The target is an NlpC/P60 domain-containing protein, with this sequence: MHPTNDFTDLLGTPFEQMKCWELVAEVYRRSGIELPNYTDVQMGDWQEIREPGEMNVLVFALYGKELDHVGVYIGAGNFIHATQKSGVCIEHISKYVPRLRHIYRWKGDTNG

The starting binder is a nanobody: EVQLVESGGGLVQAGGSLRLSCVASGIDISSDTMAWYRQPPGNERDWVATILSELIAYADSVKGRFTVSRDNAKNTLYLQMNSLEPEDTATYYCWDRYNEIWGQGTLVTVSS

Here is the predicted structure of the unmutated complex.
């Protein structure tokens, strides 16, 4: 049995090749969901939720005070994201909790 | 009428203990990501601790001395502060991520 969040082949992808939203979109594509380009994102397709669950998008103020970074929660306190320093990596959310601003669940059409 | 109200601050000697409370009214904070911050006199607001689901994370400066807990039935977040040091002197604020609100703060003064 393999979890849907096996992303080992993405690890280490340089940020120049896969930025944070592109990483999120790839994770969703592997689960059968085609997300729009970042510029076409509609907030009505996302629900703010209280606690992170698998596949939820985490939104951070990582580099400054504005919302500037995203990743995908993959369970057990871990999330996958693309960073300028390390590229695509999996890290524990505890490292970033002071920066966490939103937790979004996709509510767009996934079953037609 | 929606607010977070901190209490439990006061004057305490170094080495002493205080417990801060953050009571929410007009909103339900059950299972929310919540945090404690503090603002030392004349300084910026610093992160102290976050509770996120079952994860509790602490700033290095308070780890081992401070403990966060929550009573969802009372809609209250707590900060138990032990082994207080003069450097812990600050106004302490609670913050609720989901509702994006801050409390008014409670002053803690630790005398040498």

Numbering runs sequentially along each chain rather than by an antibody scheme. The site combines the target's charged stretch from E48 to P52, a helical patch bearing I93, S94, V97 and P98, and the segment from L100 to I103. The binder's CDR1 meets the first of these, with D32 forming a salt bridge to target R50. CDR2 and framework W47 cover the helical patch, while CDR3 spans the two strands. All structures here are predicted, and each swap's effect is inferred from the modelled interface rather than measured.

The first variant is S31I, at a CDR1 serine that rests against target E51. Computed binding goes down sharply, and the nanobody no longer has a reliable placement. A branched hydrocarbon is probably a poor neighbour for that carboxylate. The starting sequence remains the working design.

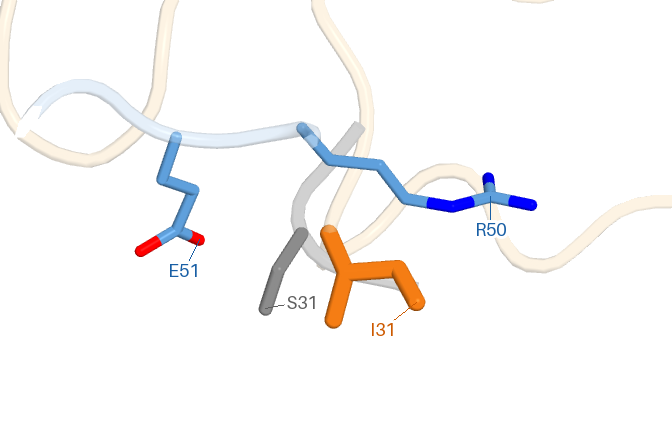
S31I beside target R50 and E51, with the old side chain in gray, the new one in orange and target residues in blue. Dashes in these pictures mark polar contacts in a single prediction; the text counts only contacts that most of the models share.

In CDR2, S53Y replaces a serine that hydrogen-bonds to target E51. The modelled interface deteriorates badly, leaving no trustworthy pose. Tyrosine keeps a hydroxyl, but carries it much farther out on a ring that may not fit.

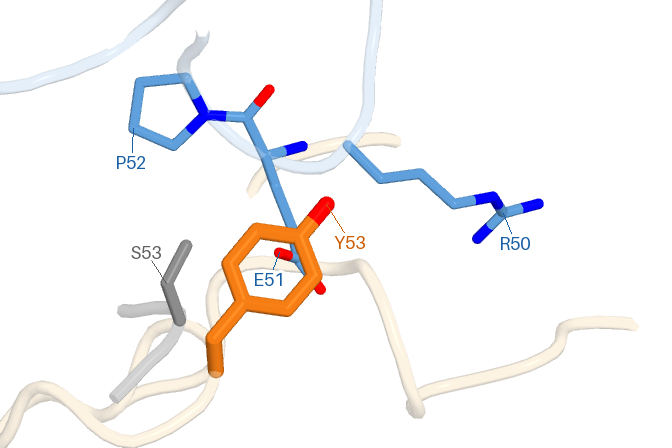
S53Y laid onto the earlier design's pose, with target R50, E51 and P52.

W95K changes a CDR3 tryptophan that only grazes target L100 and R101. The swap is predicted to impair binding severely, and the docking becomes uncertain. Such light contact hardly explains this, so the ring may matter for supporting the binder's own loop.

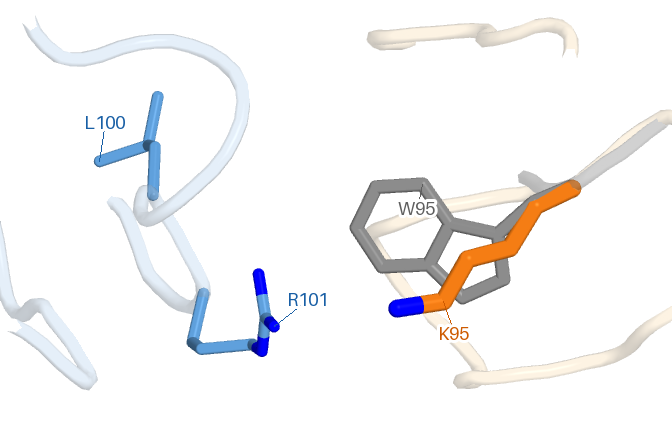
W95K superimposed on the earlier design's pose, near target L100 and R101.

S30G removes a CDR1 side chain that has no consistent contact with the target. This is expected to hurt a great deal, and no dependable complex emerges. The contacts offer no explanation, though glycine could make the loop too flexible.

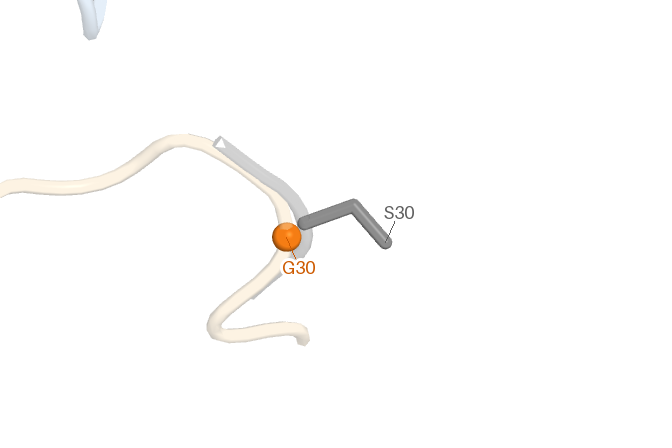
S30G, with no target residue close enough to be drawn.

Next door, I29P alters another binder residue without a regular partner on the target. Computed binding goes down, and the pose is unresolved. Proline restricts the backbone and removes an amide hydrogen, either of which might distort CDR1.

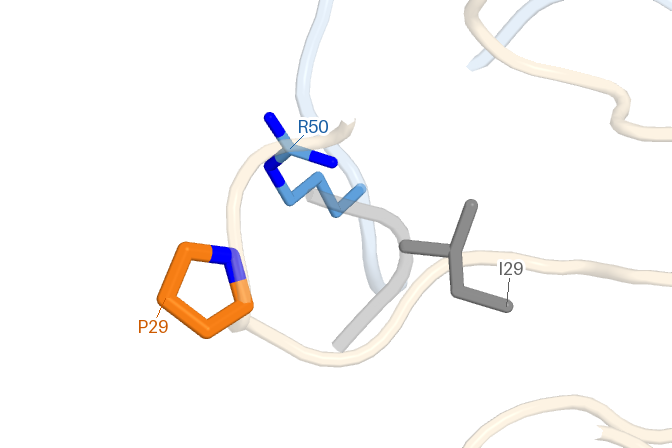
I29P laid onto the earlier design's pose, with target R50.

I29Y puts an aromatic ring in place of that same isoleucine. Predicted binding is essentially unchanged, and the swap is not kept. The tyrosine finds no lasting partner either, and binder W47 loses its contact with target V97. Position 29 seems to tolerate bulk better than a backbone constraint.

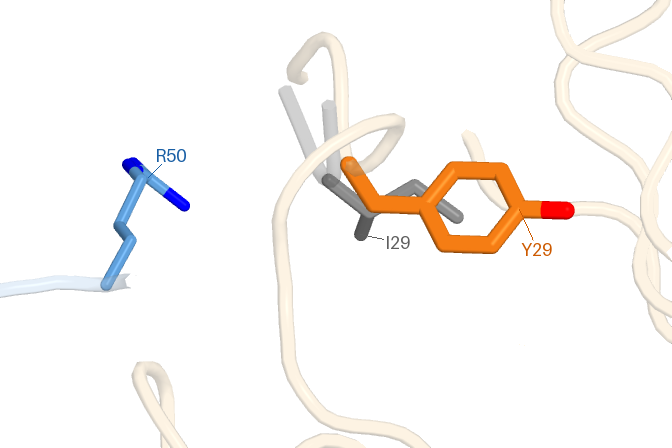
I29Y, shown with target R50.

W95Y returns to the binder tryptophan at the fringe of target L100 and R101. The modelled interface deteriorates greatly, with no convincing placement. Since neither lysine nor tyrosine can stand in, the size and shape of the indole probably matter beyond its being aromatic.

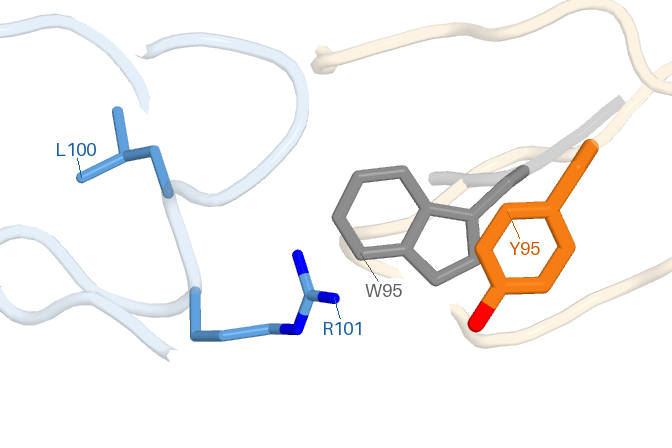
W95Y near target L100 and R101.

R97M replaces a well-connected CDR3 arginine. On the target, it forms a salt bridge with E48, hydrogen-bonds to the backbone of I49, R50 and R101, and lies against L100, R101 and I103. Computed binding goes up, and this variant becomes the working design. Methionine gives up the polar links and settles against target L100, R101, H102 and I103. Elsewhere, binder T33 gains hydrogen bonds to the backbone of target R50, including a main-chain pairing, and binder S53 now leans on target E51. My reading is that a slimmer, uncharged chain suits this partly hydrophobic spot and lets the two backbones meet.

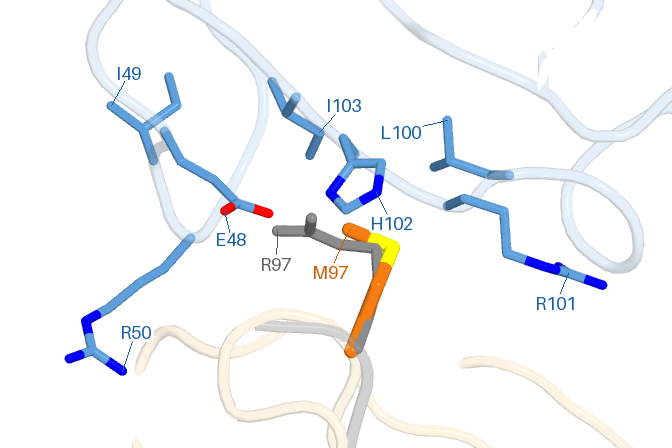
R97M among target E48, I49, R50, L100, R101, H102 and I103.

On that background, T33F swaps the threonine now bonded to the backbone of target R50. It is predicted to impair binding heavily, and the complex cannot be placed with confidence. Phenylalanine has no hydroxyl, and its bulk may hold the main chains apart.

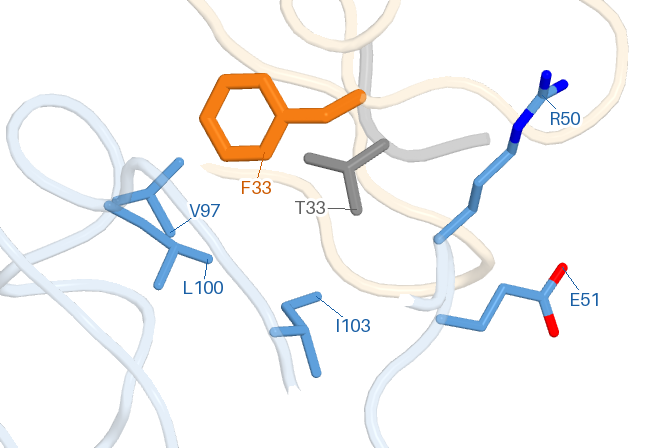
T33F with target R50, E51, V97, L100 and I103.

M97W changes the binder methionine lying along target L100 to I103. Computed binding drops steeply, without a credible pose. Hydrophobicity alone appears insufficient here, as a flexible methionine can probably fit where a broad, rigid ring cannot.

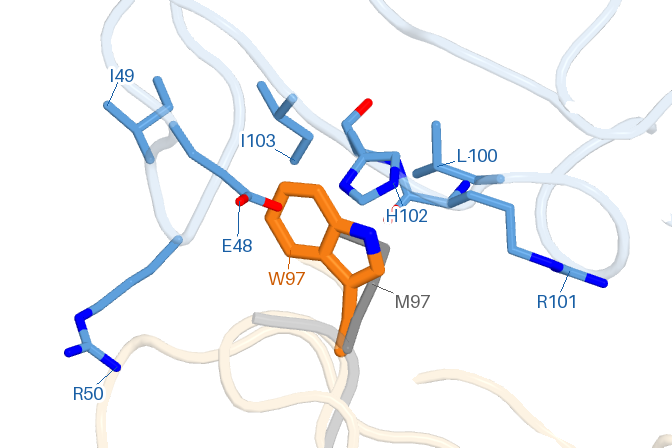
M97W laid onto the earlier design's pose, with target E48 to R50 and L100 to I103.

T50E introduces a charge at the CDR2 threonine that touches target V97. The swap is expected to hurt badly, and the binding geometry is left in doubt. A longer, acidic side chain would likely have to shed water against a nonpolar surface that offers nothing in return.

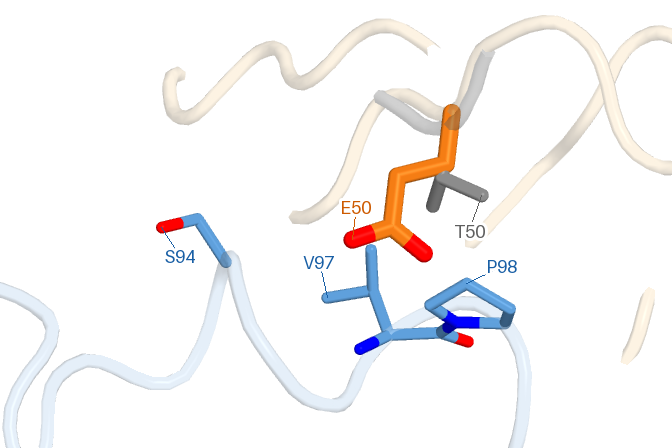
T50E superimposed on the earlier design's pose, facing target S94, V97 and P98.

E100T removes a CDR3 carboxylate that sits near the like charge of target E48. The modelled interface deteriorates, and threonine makes no persistent contact with the target. The apparent repulsion does not explain this result; perhaps the glutamate helps to shape CDR3.

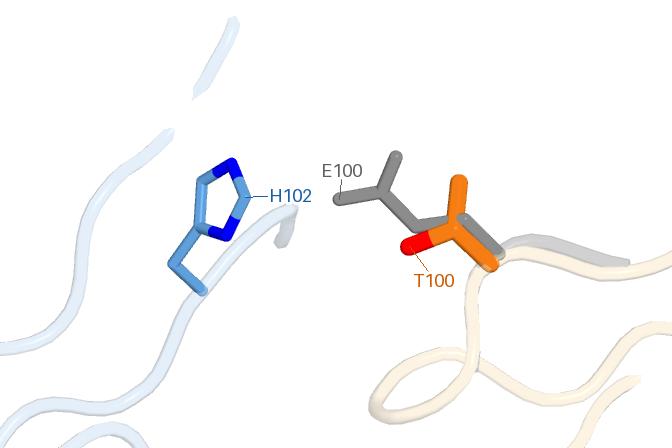
E100T, shown with target H102.

L52I moves the branch point of a CDR2 leucine that contacts target P52 and I93. The modelled interface improves, so the swap joins R97M in the working design. Isoleucine keeps target P52 but loses I93, and binder S53 eases away from target E51. The contacts alone do not account for the gain, although branching nearer the backbone might steady CDR2.

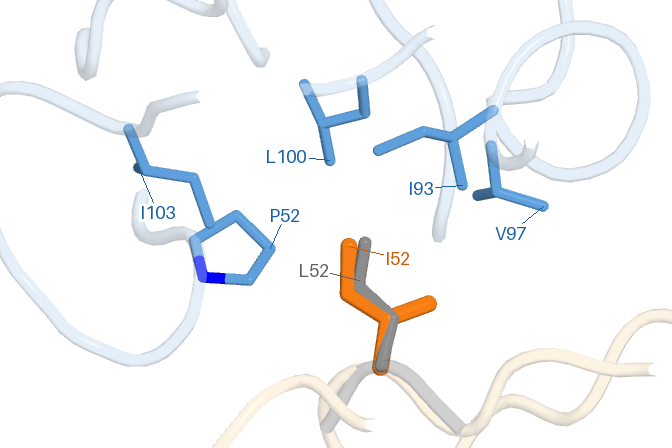
L52I with target P52, I93, V97, L100 and I103.

L55Q makes a polar residue of a CDR2 leucine that at this stage only brushes target Y73, G77, H92 and I93. Computed binding holds about level, and leucine stays. Glutamine just reaches target H92, while binder I52 picks up target V97. This looks like a rim position, exposed enough to take either side chain.

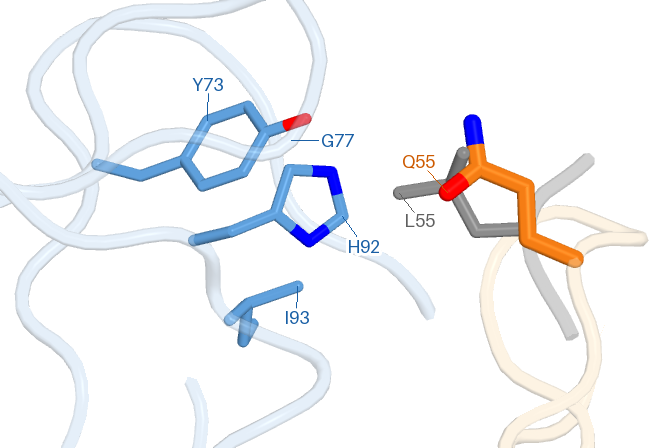
L55Q near target Y73, G77, H92 and I93.

Y98F takes the hydroxyl off the CDR3 ring lying across target E48, I49 and R50. The swap is predicted to improve binding and is carried forward. Phenylalanine touches the same residues, which suggests that the ring does the useful work and that the hydroxyl may have been costly to bury.

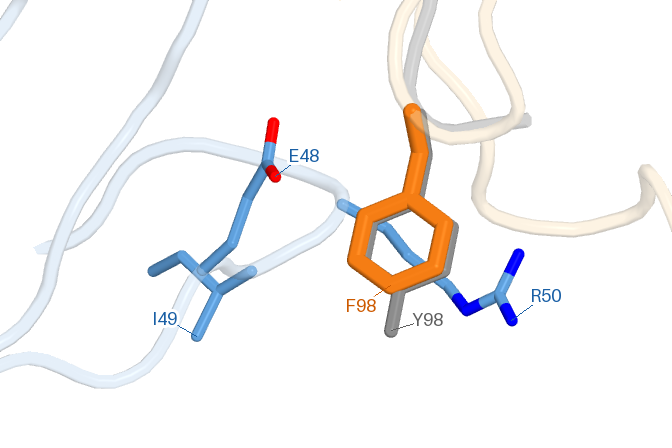
Y98F against target E48, I49 and R50.

S53M lengthens the CDR2 serine, by now only in glancing contact with target E51 and P52. The modelled interface deteriorates markedly. Methionine does sit against target P52, and binder S31 gains contact with target E51, but the main-chain bond between binder T33 and target R50 is lost. Taken with S53Y, this suggests that a large residue here pushes the binder out of register.

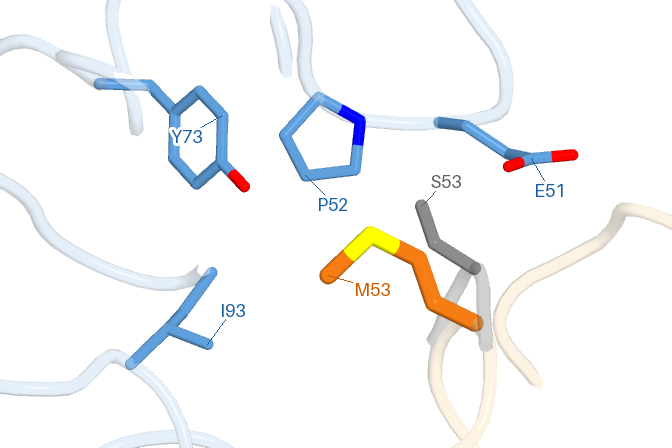
S53M with target E51, P52, Y73 and I93.

I52L restores leucine where the binder's isoleucine now touches target P52 and V97. Computed binding goes down, so isoleucine is retained. Leucine holds only target P52, and binder T33 again loses its main-chain bond to target R50. The preference for isoleucine thus appears in both directions, possibly because its shape helps seat the neighbouring backbone.

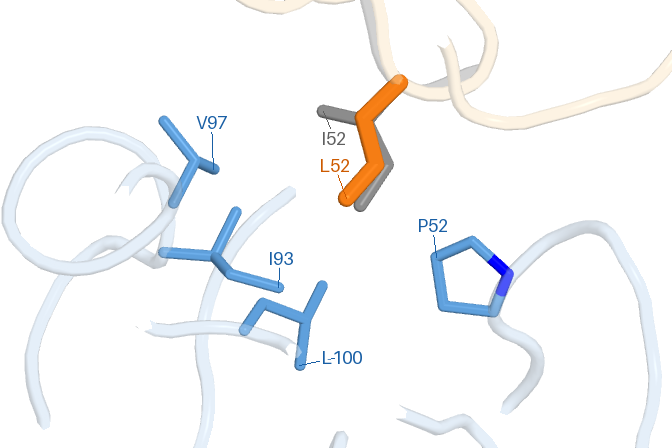
I52L with target P52, I93, V97 and L100.

The best design overall carries L52I, R97M and Y98F. Its computed binding is far above that of the start, although the predicted interface is only moderately confident. Its sequence is: EVQLVESGGGLVQAGGSLRLSCVASGIDISSDTMAWYRQPPGNERDWVATIISELIAYADSVKGRFTVSRDNAKNTLYLQMNSLEPEDTATYYCWDMFNEIWGQGTLVTVSS

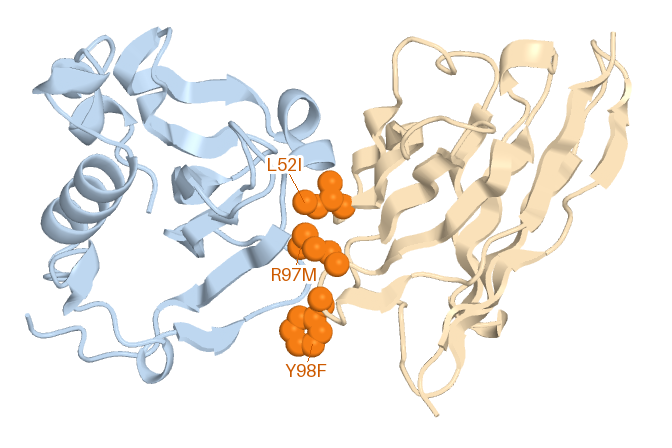
The whole final complex, with the target in pale blue, the binder in pale orange and the side chains that differ from the start as orange spheres.

For this target, the predictions favor well-fitted nonpolar side chains around a close backbone pairing. That means a flexible methionine at binder position 97 against target L100 to I103, a plain aromatic ring at 98 over target E48 to R50, and isoleucine at 52 against target P52 and V97. Target R50 is the polar anchor, taking a salt bridge from binder D32 and hydrogen bonds to its backbone from binder T33. Binder W47 and T50 cover the patch around target V97, while binder L55 and A57 meet target H92 and S94.

On the binder, the predictions argue against large side chains at 31, 33 and 53, tryptophan at 97, an acid at 50, and proline at 29 or glycine at 30. They also favor keeping W95 and E100, even though the contacts make one look dispensable and the other unfavorable.